Designing a nanobody against cgi121

Our target is cgi121, a subunit of the EKC/KEOPS complex from Schizosaccharomyces pombe.

Here is its sequence: MILPLFPETQVHVFVYENVSNCAAIHEQLISQNPIYDYAFLDAATILYKKQVYSAIIRALEDRRDEQMKTKTIHSEVILSLSPKTEISSAFRQFSMTKKSKNIVVVKIDSKLTEEEEFERLDKLVEGNRVEFSDEELQKLIDFKVLKKNYKLDPSTLENPLASILSSIALRGYS

And here is the starting nanobody, numbered sequentially along the chain: QVQLVESGGGLVQAGGSLRLSCAASGRTFKGYAMAWFRRAPGKEREFVATINWRGGSTFYTDSVKGRFTISRDHAKNTVSLQMNSLRPEDTAVYYCAAEPGYALFDTASEYDYWGQGTRVTVSA

In silico complex, binder last:
């Protein structure tokens, strides 16, 4: 998939439910194994497709402008989900952990079709692929986590999407 | 009452220039991307240009690249479209639109807020 603002950059997003090997994946990420060069997100933190796409665009924009704060584009996506600038809190709040059960996986700068990238990823993730859609994400979200991560209060709960998306865009400029 | 109000449309001869403006009222659209769309007679609404919140990220449809420039002014809460080297095929109603966060796609369904439009007519 190609976002119009970055026409030279192919992006793929996958969703897995009931993942049994998050601890093993986590150890490979810590070891910086290049086969695991994806952003692994905890699906409990993701309610909307637009939430993920906005973080991708923010990361790509910061890469283009030489303003990245992390070492890889995939780690920059994790940071870009956060409304705050602190790197360690963003990873703590949004990254897949050893205890995660459902995940969202992002590949940026892919040279493969979606099906080819899925075939590689499916060898790494022991779980069930579901559609990347708001309908499926809604089944996997933890609303208590979402409210905490974005500091949603009663006034923002009517339209949490707009509050979340603007927070991603405004990080560092509010 | 949130409103986007376009102005600056009119009749112009081919090769001429116009500057469209879109003023927001009822909210500041902080953290929103802004866009221009247009609808020619008998056609569907089509994407023209978008600008992200920070102003440094713009995208244009191919037919207007090099001729049109989108810009925004946060202090005035406005977005503008400078249209140069106008052609008869640029004749349309031009609409201002807004969506929260980043401009992800060039489709009208992604935008939450719309103006009423301003008519641009380019005569041969």
């Amino acid at each position: 998939m190609i976002l119009p603002l970055f026409p030279e950059t192919q992006v793929h997003v996958f969703v897995y439910e009931n993942v049994s090997n998050c601890a093993a994946i986590h150890e490979q990420l810590i070891s910086q194994n290049p086969i695991y060069d994806y952003a692994f997100l905890d699906a409990a933190t993701i309610l909307y497709k637009k939430q993920v796409y906005s973080a991708i665009i923010r990361a790509l924009e910061d890469r283009r402008d030489e303003q990245m704060k992390t070492k890889t584009i995939h780690s920059e996506v994790i940071l870009s989900l956060s409304p705050k600038t602190e790197i360690s809190s963003a990873f703590r709040q949004f990254s897949m952990t050893k205890k995660s059960k459902n995940i969202v996986v992002v590949k940026i700068d892919s040279k493969l079709t979606e099906e080819e990238e899925f075939e590689r990823l499916d060898k790494l993730v022991e779980g069930n692929r579901v559609e990347f859609s708001d309908e499926e994400l809604q089944k996997l979200i933890d609303f208590k986590v979402l409210k905490k991560n974005y500091k949603l209060d009663p006034s923002t709960l009517e339209n949490p999407l707009a509050s979340i998306l603007s927070s991603i865009a405004l990080r560092g400029y509010s | 009452q949130v409103q986007l109000v376009e102005s600056g449309g009119g009749l112009v001869q081919a090769g001429g220039s116009l500057r469209l403006s879109c003023a927001a009222s009822g909210r500041t659209f902080k953290g929103y991307a802004m866009a221009w769309f247009r609808r020619a007679p008998g056609k569907e609404r089509e994407f023209v240009a978008t600008i992200n919140w920070r102003g440094g990220s713009t995208f244009y449809t191919d037919s207007v690249k090099g001729r049109f420039t989108i810009s925004r002014d946060h202090a005035k809460n406005t977005v503008s479209l400078q249209m140069n080297s106008l052609r008869p095929e640029d004749t349309a109603v031009y609409y201002c639109a807004a969506e929260p966060g980043y401009a992800l796609f060039d489709t009208a369904s992604e935008y939450d807020y719309w103006g009423q439009g301003t008519r641009v007519t380019v005569s041969a």

Nothing here has been measured; every structure and every effect on binding is a model's prediction.

We begin in the binder's CDR2, with serine in place of Asn52 and aspartate in place of Ser57. The pair leaves the nanobody a far weaker binder in the prediction. Originally, Asn52 grazes the target's Glu61, while Ser57 rests against target Leu5 and hydrogen-bonds to Glu61 and Arg64. The mutant cannot be placed reliably on the target, so we can only infer a cause: aspartate may be repelled by the negative charge of Glu61.

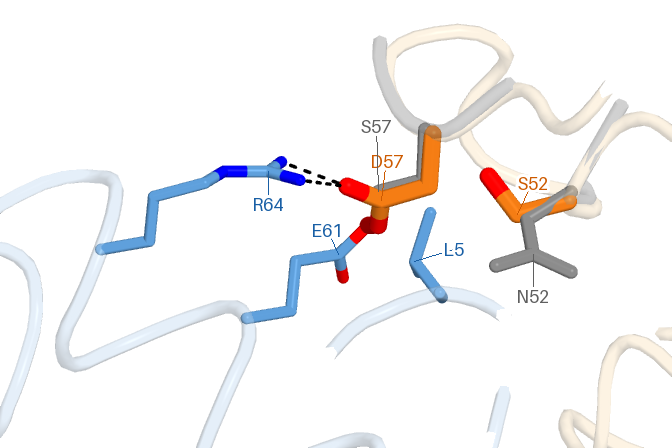
Aspartate in place of Ser57 and serine in place of Asn52, with old side chains gray, new ones orange, and target Leu5, Glu61 and Arg64 blue. Throughout, dashed lines are the polar contacts of just the one model drawn; the text counts only contacts that most of the models share.

Back on the starting design, our incumbent, we evaluate serine in place of Asn52 with glutamine in place of Glu99 in CDR3. This mutant probably binds more weakly, according to the model. Ser52 hydrogen-bonds to target Glu61, and Gln99 brushes target Lys50, where the glutamate had no stable partner. Contacts are gained, so they do not explain the likely loss.

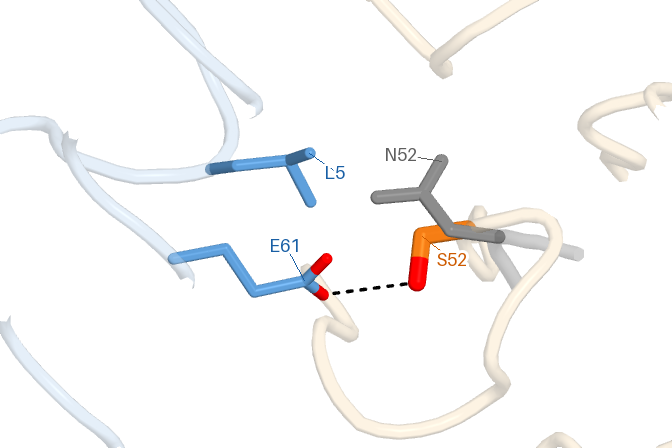
Serine in place of Asn52, near target Leu5 and Glu61.

Now take isoleucine in place of Thr58 in CDR2 and tyrosine in place of Phe105 in CDR3. In predicted binding, this variant is impaired. Position 58 only skims target Leu5 either way. Phe105, however, nestles against target Met1, Leu3 and Tyr53, and tyrosine keeps only Met1. The binder's neighboring Leu104 also loses target Lys50 and Tyr53. The added hydroxyl may unsettle this largely hydrophobic patch in this particular design, though we cannot separate the two replacements.

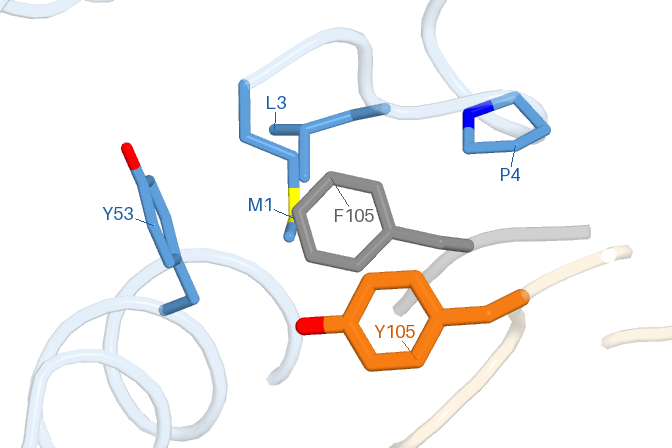
Tyrosine in place of Phe105, with target Met1, Leu3, Pro4 and Tyr53.

The next mutant has serine in place of Asn52 and glutamate in place of Gly56, both in CDR2. The combination is computed to be about neutral for binding. Position 52 still just grazes target Glu61. Glu56 turns glycine's faint contact with target Arg64 into a backbone hydrogen bond, but brings its negative charge close to target Asp65. Those effects may cancel, and we keep the starting design.

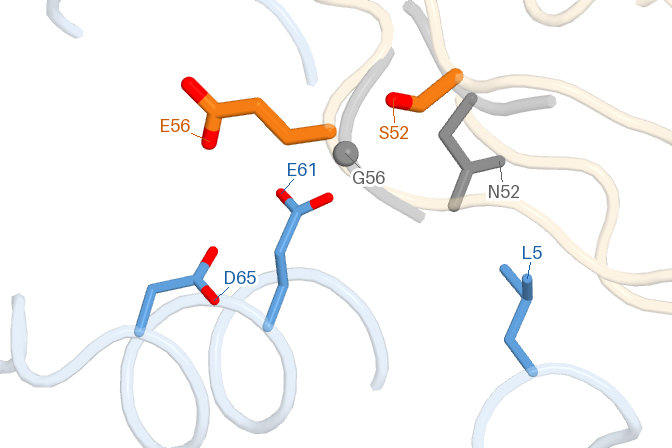
Glutamate in place of Gly56 and serine in place of Asn52, with target Leu5, Glu61 and Asp65.

Isoleucine in place of Leu104, alone in CDR3, leaves the nanobody a stronger predicted binder, and this becomes the incumbent. Both isomers lie against Lys50, Tyr53 and Ile57 on a target helix, so the partners do not explain the gain. Isoleucine branches closer to the backbone, and perhaps that shape fits the surface better or steadies the loop.

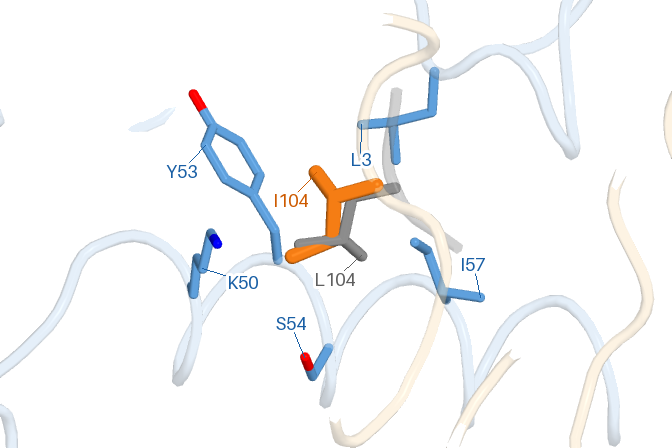
Isoleucine in place of Leu104, with target Lys50, Tyr53 and Ile57.

From there we evaluate serine in place of both Thr50 and Asn52 in CDR2, with leucine in place of Ile104. This mutant is expected to bind far more weakly than the incumbent. Position 50 has no lasting contact with the target, and Leu104 keeps the same partners. In the incumbent, Asn52 hydrogen-bonds to target Glu61, which Ser52 here hardly reaches. Giving up the isoleucine plausibly accounts for part of the drop.

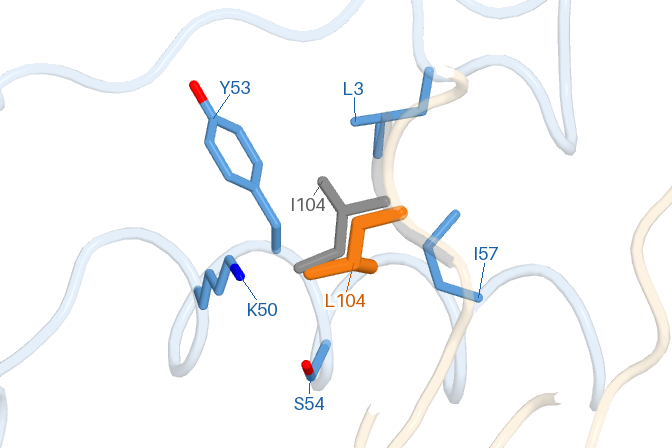
Leucine in place of Ile104, beside target Lys50, Tyr53 and Ile57.

Now consider valine in place of Thr50, again with serine in place of Asn52 and leucine in place of Ile104. Modelled binding is impaired. Val50 stays off the target, Ser52 keeps the hydrogen bond to target Glu61, and leucine is again a suspect despite unchanged partners. This mutant differs from the previous one only at position 50, and its milder loss suggests that valine, branched like threonine, supports the loop better than serine.

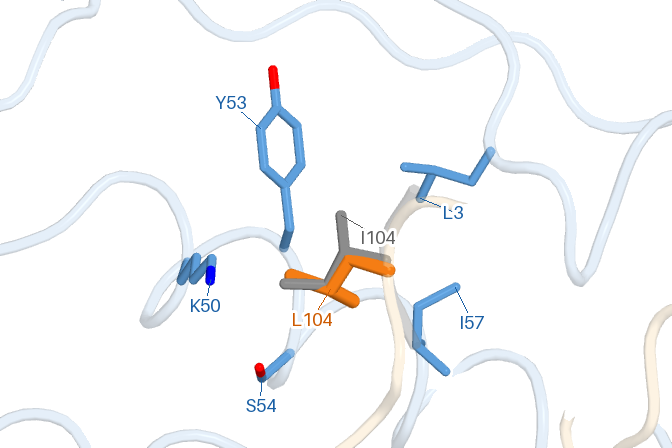
Leucine in place of Ile104, among target Leu3, Lys50, Tyr53, Ser54 and Ile57.

Our next mutant combines alanine in place of Ser57 with three CDR3 replacements: tyrosine in place of Phe105, serine in place of Asp106 and aspartate in place of Ser109. The set is predicted to be strongly unfavorable for binding. Ala57 trades hydrogen bonds to target Glu61 and Arg64 for contact with Leu5. Tyr105 loses target Tyr53, while positions 106 and 109 remain peripheral. The binder's Tyr102 and Ile104 also lose packing against the target helix. CDR3 may be seated less well, but no single replacement can take the blame.

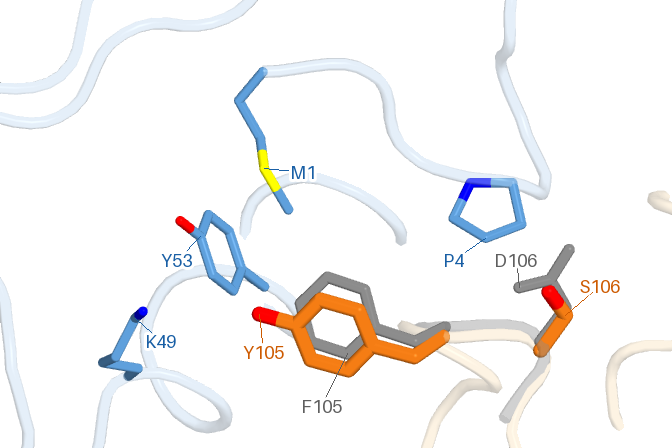
Tyrosine in place of Phe105 and serine in place of Asp106, with target Met1, Pro4, Lys49 and Tyr53.

Then we have glycine in place of Ala35 in CDR1, serine in place of both Asn52 and Gly56, and asparagine in place of Asp106. Together they leave us a far stronger binder in the model, and all four carry forward. Ser56 keeps the backbone hydrogen bond to target Arg64 and adds a bond to Glu61, which Ser52 also holds, as Asn52 did. Position 35 makes no stable contact, and position 106 still only brushes target Pro4. The gain comes despite a lost salt bridge between binder Glu110 and target Lys50. A small, neutral hydrogen-bond donor at 56 plausibly suits this acidic patch, but the credit belongs to the group.

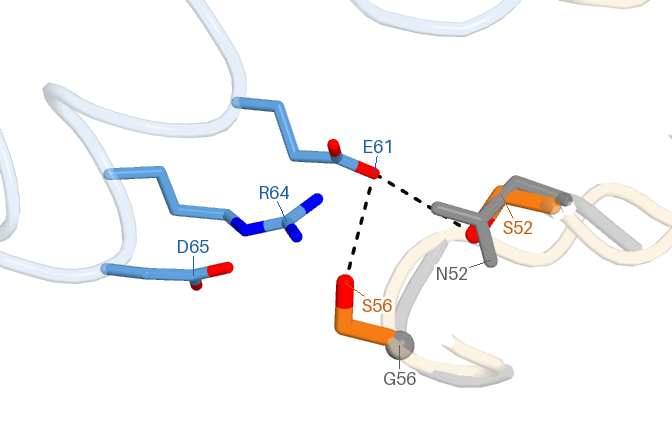
Serine in place of both Gly56 and Asn52, with target Glu61, Arg64 and Asp65.

On this new incumbent we evaluate serine in place of Arg27 and alanine in place of Gly35, both in CDR1. This mutant is predicted to bind more weakly. Neither position engages the target before or after, and binder Glu99 even gains a salt bridge to target Lys50. The contacts offer no explanation.

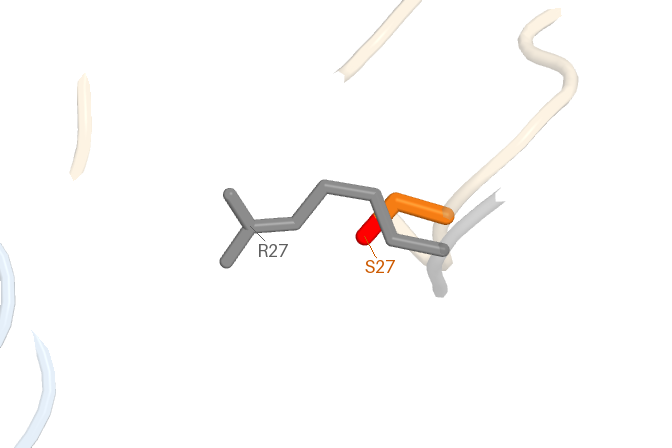
Serine in place of Arg27, with no target residue close enough to draw.

Staying in CDR1, take phenylalanine in place of both Arg27 and Tyr32, with alanine in place of Gly35. As for computed binding, this variant is impaired. Positions 27 and 35 remain out of contact, but Phe32, lacking tyrosine's hydroxyl, no longer rests on target Ser166. The binder's Pro100 also loses target Leu165. This mutant and the previous one both restore Ala35, which hints that glycine helps indirectly, although neither isolates it.

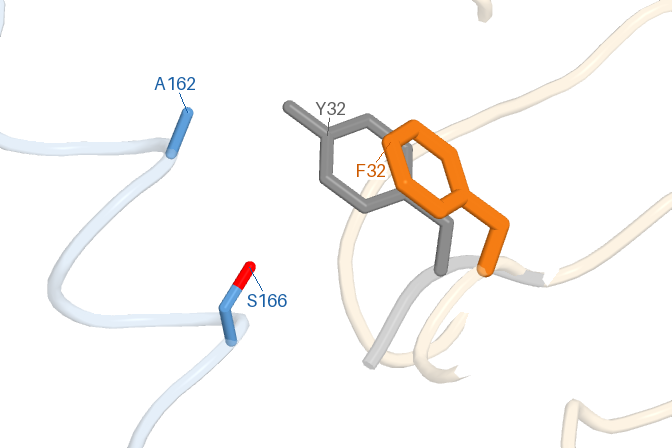
Phenylalanine in place of Tyr32, near target Ala162 and Ser166.

Next come alanine in place of Ser57, isoleucine in place of Thr58 and valine in place of Glu99. The trio is slightly favorable for predicted binding, and becomes the incumbent. Ala57 gives up serine's hydrogen bonds to target Glu61 and Arg64, but sits against Leu5 and Glu61 and makes a backbone hydrogen bond to Glu61. Ile58 only skims the target, and position 99 stays clear of it. With binder Tyr102 now also reaching target Leu5, better packing may just outweigh the lost polar contacts.

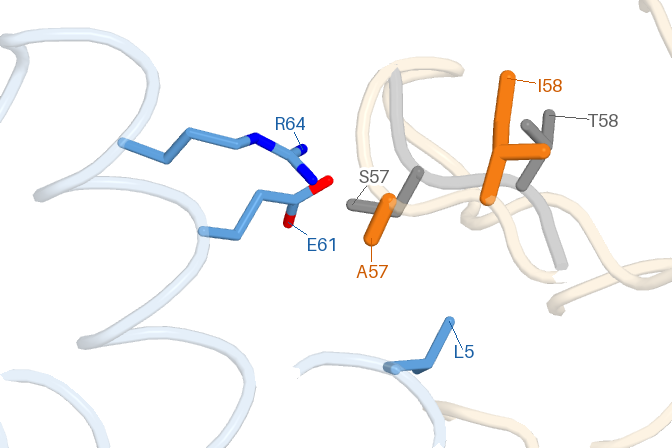
Alanine in place of Ser57 and isoleucine in place of Thr58, with target Leu5, Glu61 and Arg64.

Tyrosine in place of Phe105, with aspartate in place of Ser109, leaves the nanobody an about equally good binder by prediction, so the incumbent stays. Here tyrosine keeps phenylalanine's contacts with target Met1 and Tyr53, and position 109 has no steady partner. The hydroxyl seems tolerable when the ring holds its place.

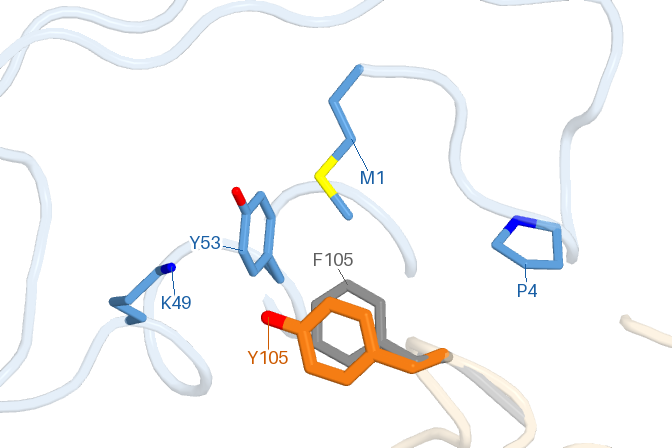
Tyrosine in place of Phe105, beside target Met1, Pro4, Lys49 and Tyr53.

We also evaluate tyrosine in place of Phe105 with glutamate in place of Ser109. This mutant is expected to bind about as strongly as the incumbent, which we keep. The ring again lies on target Met1 and Tyr53, and the longer acidic side chain at 109 still finds nothing to hold.

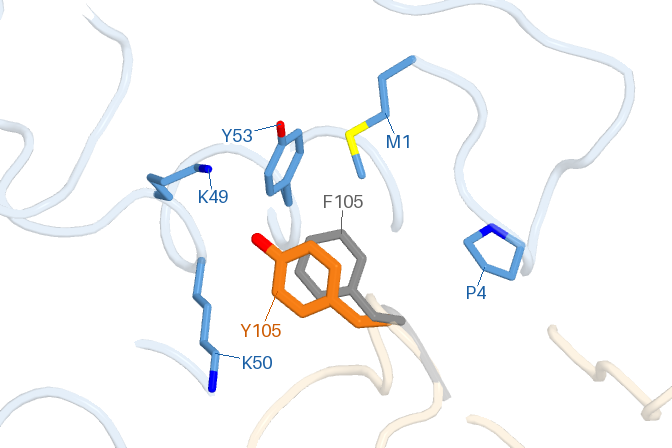
Tyrosine in place of Phe105, among target Met1, Pro4, Lys49, Lys50 and Tyr53.

Now take lysine in place of Pro100 in CDR3. In modelled binding, the variant is impaired. Proline sits against target Ala162, whereas lysine lies against Ser166. Other contacts rearrange: binder Ile104 regains target Ile57, but binder Tyr102 loses packing against target Leu5 and Glu61. Proline's rigid ring may hold the loop in a shape that flexible lysine cannot maintain.

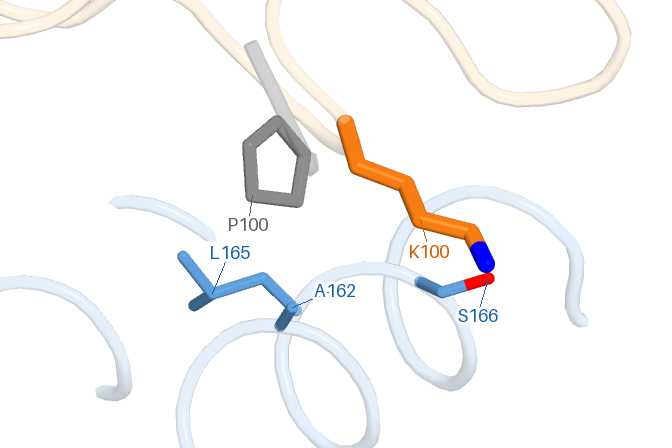
Lysine in place of Pro100, with target Ala162, Leu165 and Ser166.

The best design overall therefore carries Gly35, Ser52, Ser56, Ala57, Ile58, Val99, Ile104 and Asn106. It is predicted to bind far more strongly than the start, with a confidently modelled interface.

Here is its sequence: QVQLVESGGGLVQAGGSLRLSCAASGRTFKGYAMGWFRRAPGKEREFVATISWRGSAIFYTDSVKGRFTISRDHAKNTVSLQMNSLRPEDTAVYYCAAVPGYAIFNTASEYDYWGQGTRVTVSA

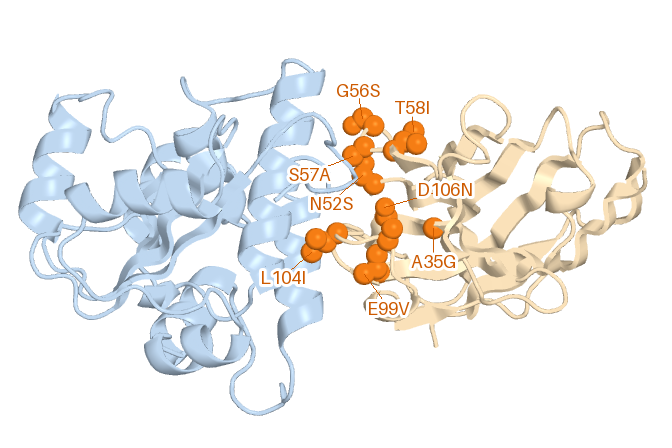
The whole final complex, with the target pale blue, the binder pale orange, and side chains that differ from the start as orange spheres.

So what does cgi121 want from a binder? Around the target's Glu61, Arg64 and Asp65, the predictions favor small, uncharged CDR2 residues: hydrogen-bonding serines at 52 and 56, and a closely packed alanine at 57. Beside them, binder Arg54 supplies positive charge for salt bridges to target Glu61, Asp62 and Asp65.

In CDR3, they favor aromatic and hydrophobic side chains. The binder's Tyr102 lies along the target helix from Ser54 to Glu61, isoleucine is preferred to leucine at 104, and the ring at 105 covers target Met1 and Tyr53. Around this core, binder Pro100 meets target Ala162, Tyr32 meets target Ser166, Lys30 and Trp53 meet target Leu170, and Phe59 meets target Pro4 and Leu5. Several of these, including Arg54 and Tyr102, are never varied, so their importance is inferred from contacts alone.

The predictions argue against lysine at 100 and, less directly, against aspartate at 57, serine at 50, a return to alanine at 35, and combinations that pull the ring at 105 away from the target's Tyr53.